Scientist: A tryptophan on one strand of the target, a Pseudomonas DUF4440 domain-containing protein, stands out where this nanobody meets it.

The target is: MQSGEPQQVAALYSDDAILLPTLSSKPRLTAESRIDYFKGFLSKQPSGVLNTYHVTQGCNMVNLSGLYTFTFARTGEKVPARYSFTYRLDAGHWLIHSHHSSLLPGS

The starting nanobody is: QVQLVESGGGLVQPGGSLRLSCAASRSISSVDIMGWYRQAPGKERESVASHGIGGITYYADSVKGRFTISRDNAKNTVYLQMNSLKPEDTAVYYCTTHNPVYFGPSWGQGTQVTVSS

Folding the sequences together gives this model.
Amino acid sequence: MQSGEPQQVAALYSDDAILLPTLSSKPRLTAESRIDYFKGFLSKQPSGVLNTYHVTQGCNMVNLSGLYTFTFARTGEKVPARYSFTYRLDAGHWLIHSHHSSLLPGS
Amino acid sequence: QVQLVESGGGLVQPGGSLRLSCAASRSISSVDIMGWYRQAPGKERESVASHGIGGITYYADSVKGRFTISRDNAKNTVYLQMNSLKPEDTAVYYCTTHNPVYFGPSWGQGTQVTVSS
């Protein structure tokens, strides 16, 4: 039950999706690698706020870019970051095809 | 962590209409992907309609021209207007949502639609 959350989050991504996560140096190019990432990420009890967003619409694709902030309830840590999502409509499902997230610069 | 509550299902005769509602426990906005899925007995769950980011809509071929998805952000509600219902539309209908800061899709408990004479 609780062990299914990483799989459910990873299912938001297409099979060929590219996840470049803020908190890992390893690109996540397979479903198994994305599940592994989210096991660690979700264990920190994250909550997020979309601070800004910008939408660019294409044919069956949407890019959503901006700033978001994660707060981890387990540690109290806040991680402000930049994001870019590319969503693609795959056989009736809006799935993440590309997700890049990086820390805001330290200044 | 959003709660979704579907309503509006029921028994209807072929050719009839129903309007499903899905109320969300949090504010929804243009960056929330909202969707309707259905699952008939013995069949896999299928995507019926969605309202994606930027307002792009999707309809399954089996429901095009008969079903309309819409949303009212002021009420945190998404709707599925179902017209010209057929027996093959009989299923449990589920609402779902997600956005970039939700770390998994949220699903409602479903509402039964039965189309029978």

Colleague: None of these binders has been made or tested, so structures and binding effects alike are predictions. Numbering is sequential along each chain, not an antibody scheme.

Scientist: The binder's Val101, in CDR3, rests against target Gly48, Leu50, Tyr68 and Phe70. Does isoleucine in its place improve binding, or is it a liability?

Colleague: It improves predicted binding and becomes the baseline. Isoleucine reaches target Val49, though Phe70 drops away. Its extra carbon probably fills this hydrophobic patch better.

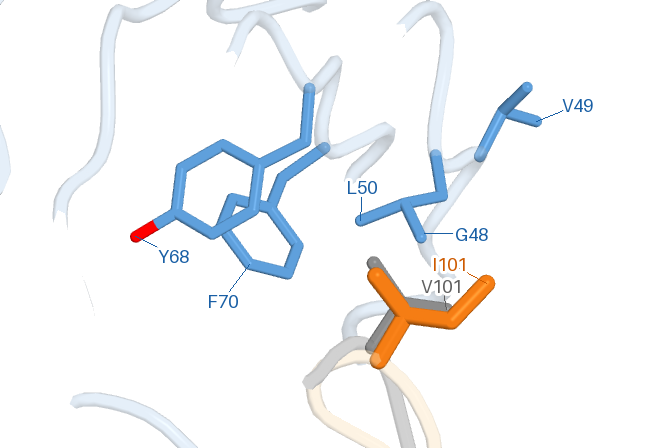
Isoleucine (orange, new) in place of Val101 (gray, old), beside target Val49, Leu50 and Tyr68 (blue). Each close-up shows one of several predicted models, with close polar atoms joined by dashes; a bond that most other predictions lack is treated as absent in the text.

Scientist: In CDR1, Val31 touches target Leu50, Tyr53 and Leu64. Which way does asparagine in its place push binding?

Colleague: Downward, in the prediction, so valine stays. Asparagine loses Leu64, and a polar amide may suit these leucines less well.

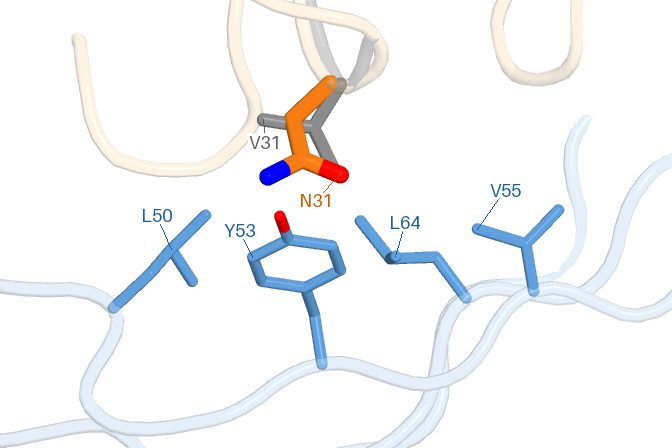
Asparagine in place of Val31, near target Leu50, Tyr53 and Leu64.

Scientist: Take aspartate in place of Gly52, tyrosine in place of Ile56 and tryptophan in place of His98. On the target, Gly52 grazes Trp94, Ile56 contacts Gln57 and Trp94, and His98 meets Leu12. How would you classify the effect on affinity?

Colleague: Strongly detrimental, as modelled. No reliable pose emerges, so contacts cannot assign blame.

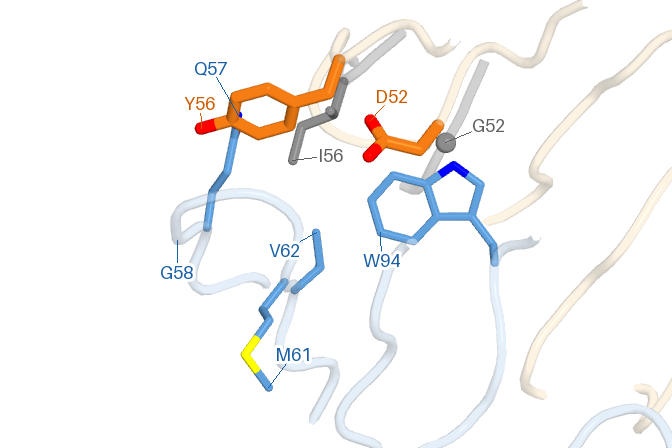
Tyrosine and aspartate in place of Ile56 and Gly52, overlaid on the baseline pose near target Gln57 and Trp94.

Scientist: Is phenylalanine in place of Ser30, with methionine for Gly52 and alanine for Phe103, an improvement? Ser30 hydrogen-bonds to target Tyr53, Gly52 borders Trp94, and Phe103 nestles among target Phe41, Leu42, Pro46 and Phe70.

Colleague: No, a large predicted regression, without a dependable pose. Removing the ring from that hydrophobic cluster plausibly hurts, but its effect isn't isolated.

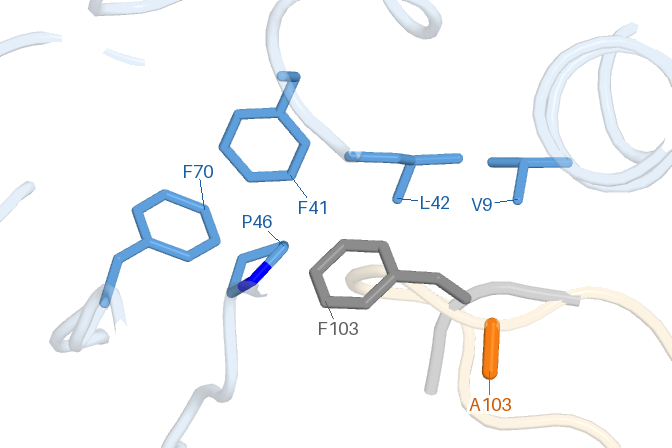
Alanine in place of Phe103, beside target Phe41, Leu42, Pro46 and Phe70.

Scientist: Asn99 in CDR3 only brushes target Tyr87. What is the impact of glycine in its place?

Colleague: Computed binding strength is about the same, and the baseline stands. Glycine still brushes Tyr87. Binder His98 gains a hydrogen bond to target Trp94's backbone and Phe103 reaches target Ser47, while Val31 loses target Leu50. These shifts may cancel.

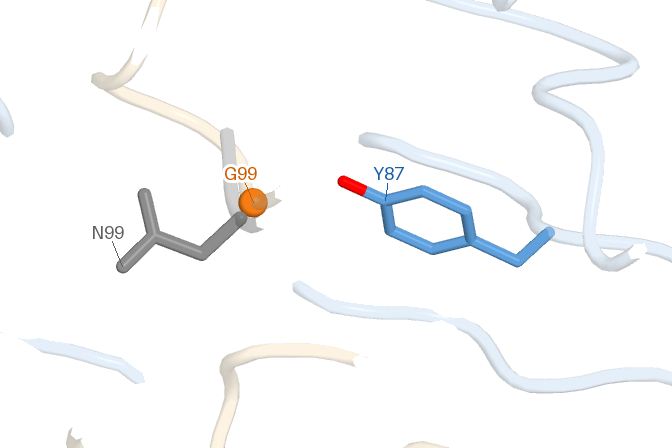
Glycine in place of Asn99, near target Tyr87.

Scientist: Does arginine in place of Gly52, the CDR2 residue skimming target Trp94, help or hinder?

Colleague: It's a serious predicted liability, despite new packing against target Val62 and Trp94. A long, charged side chain probably fits poorly against this nonpolar surface.

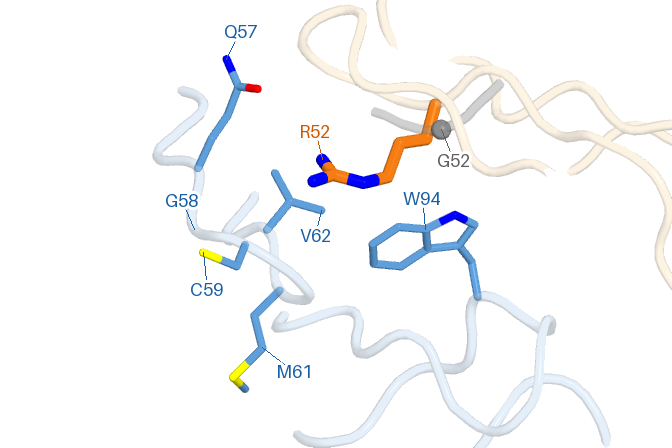
Arginine in place of Gly52, near target Val62 and Trp94.

Scientist: Consider glutamine in place of Tyr58, isoleucine for Pro100 and tryptophan for Phe103. Tyr58 lies on target Leu89 and Gly92, Pro100 on target Leu50, Leu64 and Phe85, and Phe103 in its hydrophobic cluster. Where does binding go?

Colleague: Sharply downward, as computed. On the target, glutamine loses Gly92, isoleucine adds Tyr83 and Tyr87, and tryptophan trades Leu42 for Val9, Ser47 and Gly48. Broader contact need not mean better fit, though the culprit is unclear.

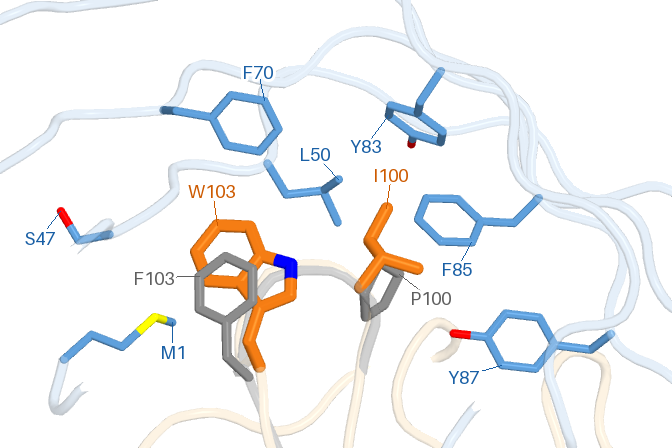
Tryptophan and isoleucine in place of Phe103 and Pro100, near target Leu50, Phe70 and Phe85.

Scientist: Ile33 contacts target Tyr87 and Trp94, binder Ser50 hydrogen-bonds to that tryptophan, and Tyr102 has no lasting partner. Classify leucine, tyrosine and threonine in their respective places.

Colleague: Highly detrimental to predicted affinity. Leucine loses Tyr87, and the new tyrosine gives up the hydrogen bond, merely skimming target Gly92 and His93. Either loss could matter.

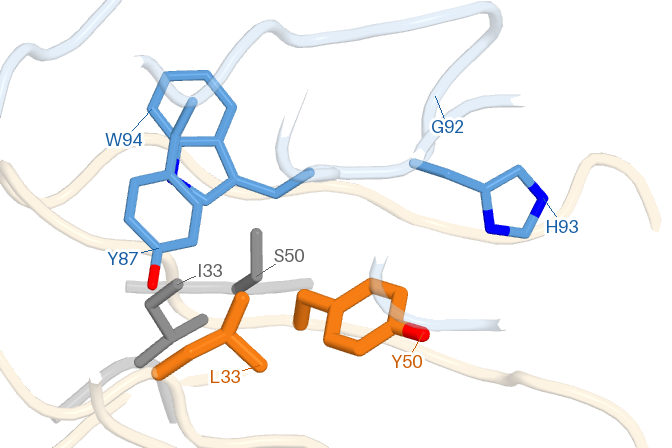
Leucine and tyrosine in place of Ile33 and Ser50, near target Tyr87, His93 and Trp94.

Scientist: Is the mutant with methionine in place of Gly52, valine for Ile101 and phenylalanine for Tyr102 an improvement? Gly52 grazes target Trp94, Ile101 covers target Gly48, Val49, Leu50 and Tyr68, and Tyr102 lacks steady contact.

Colleague: No, a predicted regression. Methionine meets target Val62, Tyr87 and Trp94, and phenylalanine meets Phe70, but valine loses Val49. Binder Ile33 and Ile53 lose Trp94 and Val62 respectively, suggesting that methionine displaces its neighbours.

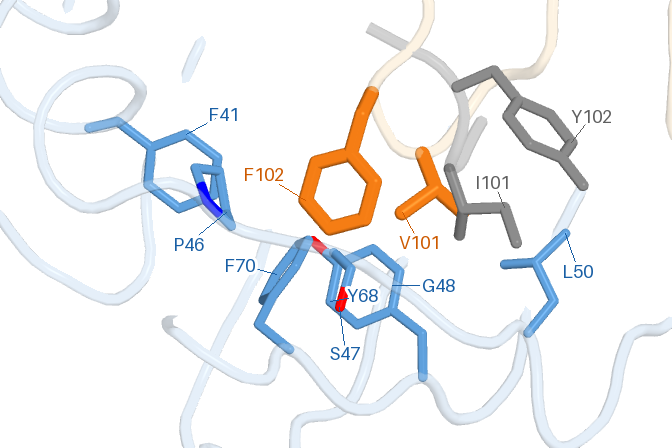
Valine and phenylalanine in place of Ile101 and Tyr102, near target Leu50, Tyr68 and Phe70.

Scientist: What is the impact of combining asparagine in place of Val31, glycine for Asn99 and glutamine for Tyr102? Val31 contacts target Leu50, Tyr53 and Leu64, Asn99 brushes target Tyr87, and Tyr102 remains unpartnered.

Colleague: Predicted binding strength increases, making this the baseline. Asparagine keeps valine's contacts this time, and glutamine grazes target Leu12. Binder His98 bonds to Trp94's backbone, while Ile56 and Phe103 reach target Val62 and Ser47. Neither of the first two changes helps alone, so glutamine or the combination may be responsible.

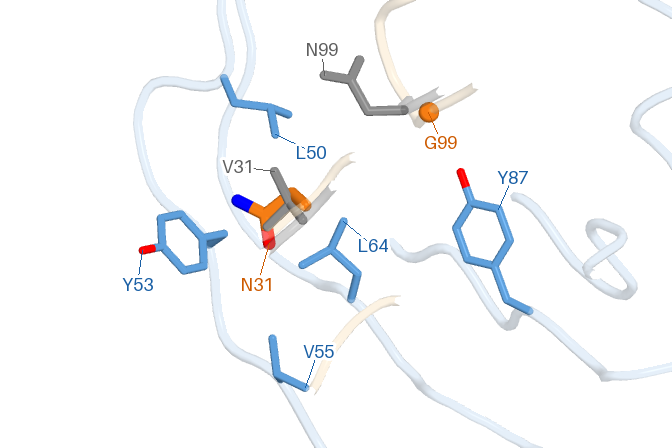
Asparagine and glycine in place of Val31 and Asn99, near target Tyr53, Leu64 and Tyr87.

Scientist: Gly99 now lightly touches target Tyr87. Is aspartate in its place a help or a liability?

Colleague: A major liability, as modelled. Aspartate finds no stable partner, binder His98 swaps its hydrogen bond from target Trp94 to Tyr87, and Asn31 loses target Leu64. Since similarly sized asparagine is tolerated earlier, charge is the likely problem.

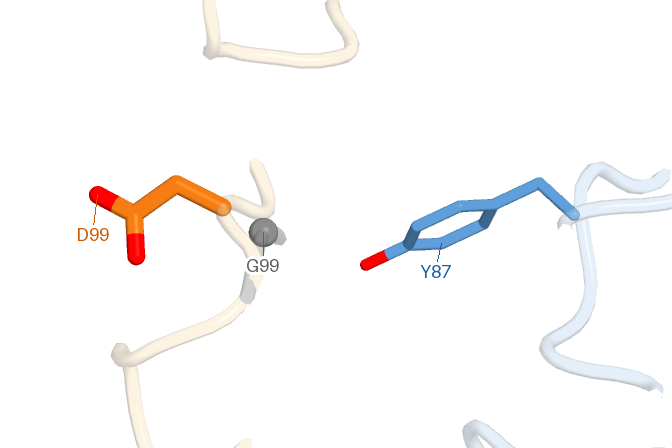
Aspartate in place of Gly99, near target Tyr87.

Scientist: Suppose aspartate in place of Gly99 comes with methionine for Asn31 and tyrosine for Ile53. On the target, Asn31 touches Leu50, Tyr53 and Leu64, and Ile53 touches Val55, Val62 and Tyr87. Which way does binding move?

Colleague: Far downward, in the prediction. Methionine keeps those contacts, tyrosine exchanges Val55 for Leu64, and binder His98 again loses its backbone bond. Aspartate alone could explain the drop.

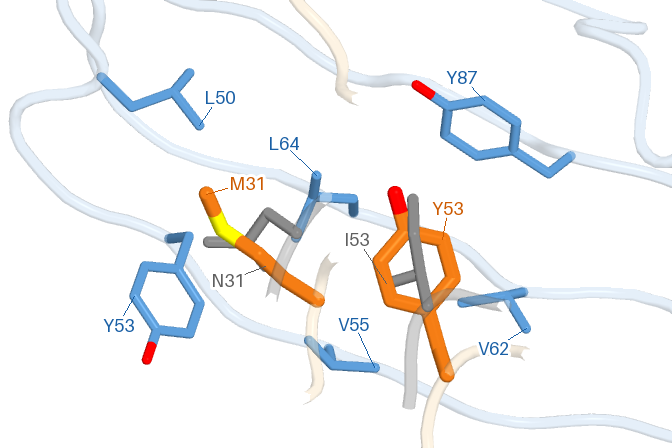
Tyrosine and methionine in place of Ile53 and Asn31, near target Tyr53, Val62 and Leu64.

Scientist: Classify valine in place of Ile33, leucine for Pro100 and serine for Gly104. On the target, Ile33 meets Tyr87 and Trp94, Pro100 meets Leu50, Leu64 and Phe85, and Gly104 skims Val9 and Leu12.

Colleague: Severely detrimental to computed affinity, with no trustworthy pose. Replacing proline and glycine might reshape CDR3, but that is conjecture.

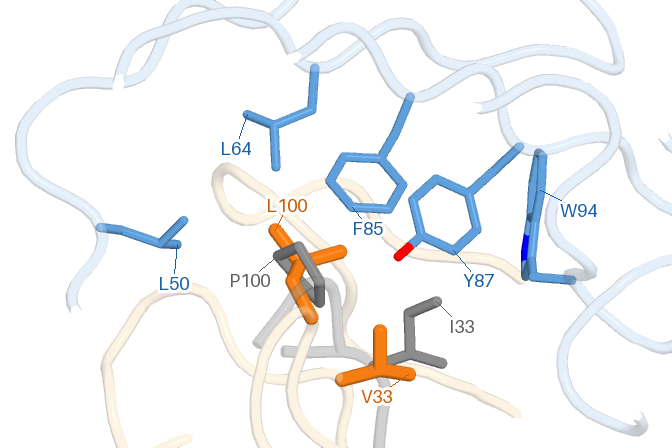
Leucine and valine in place of Pro100 and Ile33, near target Leu64, Phe85 and Trp94.

Scientist: Is aspartate in place of Gly52, beside target Trp94, an improvement by itself?

Colleague: No, a large predicted regression, and the binder cannot be placed with confidence. Both charges fare badly here and methionine appears to crowd its neighbours, so space is probably limited.

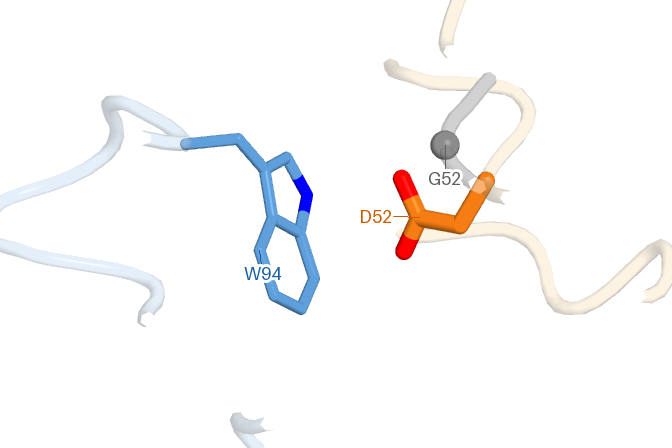
Aspartate in place of Gly52, near target Trp94.

Scientist: What about asparagine in place of Ser30, leucine for Ile33 and serine for Tyr58? On the target, Ser30 now just grazes Tyr53, Ile33 contacts Tyr87 and Trp94, and Tyr58 covers Leu89 and Gly92.

Colleague: Expected binding strength falls steeply. Lost packing is plausible, but there is no credible pose to show it.

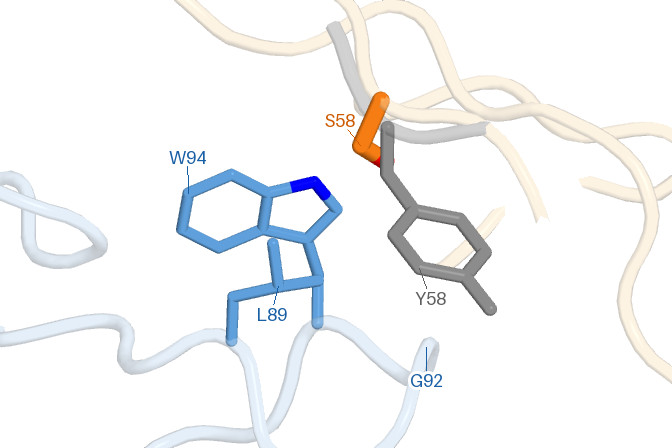
Serine in place of Tyr58, overlaid on the baseline pose near target Leu89 and Gly92.

Scientist: Does threonine alone in place of Tyr58, over target Leu89 and Gly92, help or hurt?

Colleague: It hurts predicted binding badly. Threonine keeps Leu89 but loses Gly92, as glutamine does. The ring seems necessary to reach that target loop.

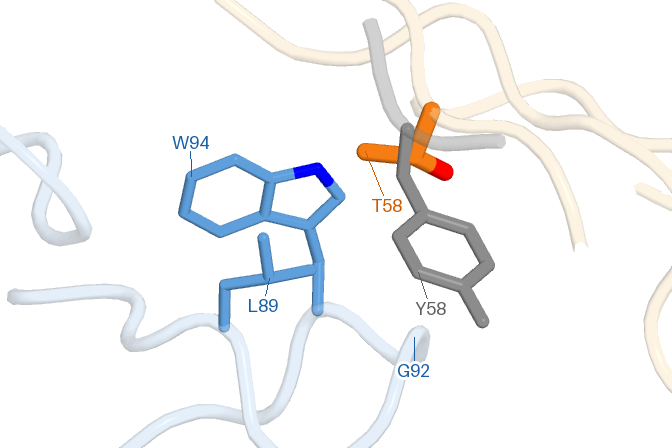
Threonine in place of Tyr58, near target Leu89 and Gly92.

Scientist: Gly104 skims Val9 and Leu12 on a target helix. Where does alanine in its place push binding?

Colleague: Steeply downward, as modelled. Alanine only grazes target Gln8, and binder Pro105 loses its packing there. Even a methyl may crowd the helix, or the loop may need glycine's backbone freedom.

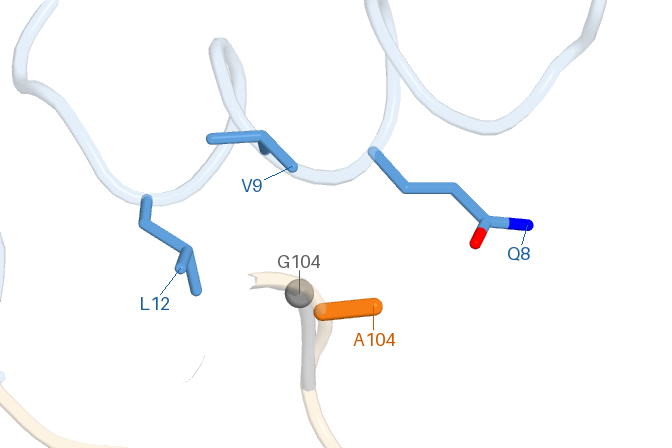
Alanine in place of Gly104, near target Gln8, Val9 and Leu12.

Scientist: Classify leucine in place of Ile33, valine for Ile53 and tyrosine for Gly99. All border target Tyr87, with Ile33 also on Trp94 and Ile53 on Val55 and Val62.

Colleague: Very detrimental to predicted affinity. The pose is too uncertain for contacts to explain why.

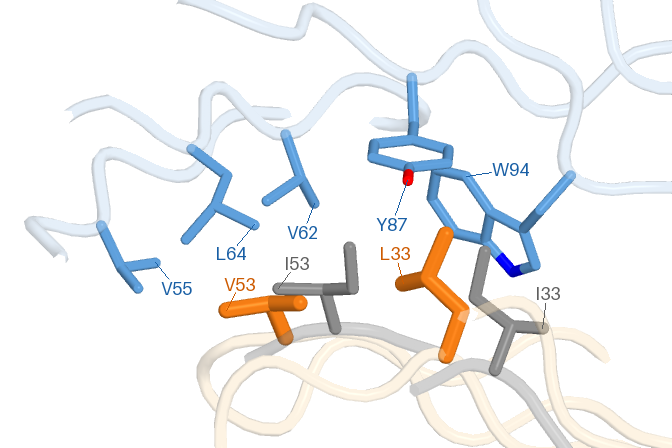
Valine and leucine in place of Ile53 and Ile33, near target Val62, Tyr87 and Trp94.

Scientist: Is valine in place of Asn31, with aspartate for Gln102 and arginine for Pro105, an improvement? On the target, Asn31 contacts Leu50, Tyr53 and Leu64, Gln102 grazes Leu12, and Pro105 rests on Gln8 and Leu12.

Colleague: Yes, a predicted improvement, and it becomes the baseline. Valine and aspartate keep their predecessors' partners, arginine brushes target Leu12, Trp94 and Leu95, and binder Ser30 regains its hydrogen bond to Tyr53. Valine's nonpolar fit may contribute, but the changes aren't separated.

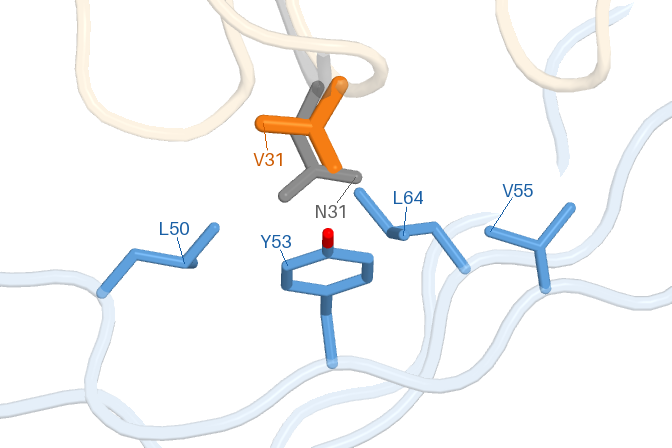
Valine in place of Asn31, near target Leu50, Tyr53 and Leu64.

Scientist: Which design is best overall?

Colleague: That one, predicted to bind far better than the start. It carries glycine in place of Asn99, isoleucine for Val101, aspartate for Tyr102 and arginine for Pro105.

Its sequence is: QVQLVESGGGLVQPGGSLRLSCAASRSISSVDIMGWYRQAPGKERESVASHGIGGITYYADSVKGRFTISRDNAKNTVYLQMNSLKPEDTAVYYCTTHGPIDFGRSWGQGTQVTVSS

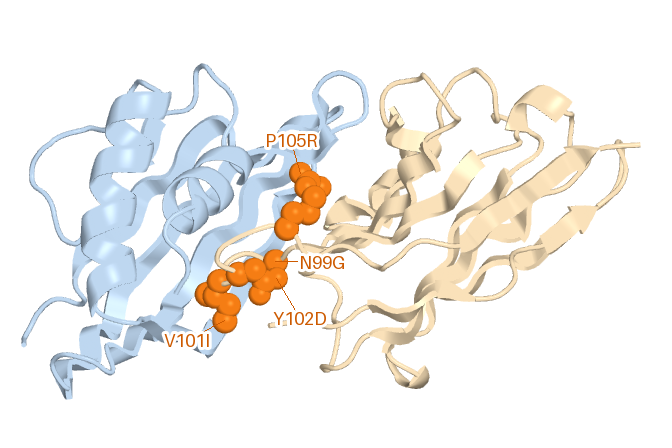
The final complex, with the target pale blue, the binder pale orange and side chains differing from the start as orange spheres.

Scientist: So what does this target want from a binder?

Colleague: The predictions favor closely fitted nonpolar side chains against its strands: binder Val31, Ile33, Ile53, Ile56, Pro100 and Ile101. They favor keeping the rings of Tyr58, reaching target Gly92, and Phe103, beside target Phe41 and Phe70. Binder Tyr37, Ser47 and Ser50 supply hydrogen bonds along target Gly92 to Trp94, and Ser30 to Tyr53. Many of these positions are never changed alone, so their individual needs are less certain.

Polar or charged residues appear acceptable at binder positions 102 and 105, where contact is light. The predictions argue against adding side chains at Gly52 or Gly104, putting negative charge at 99, or shortening Tyr58.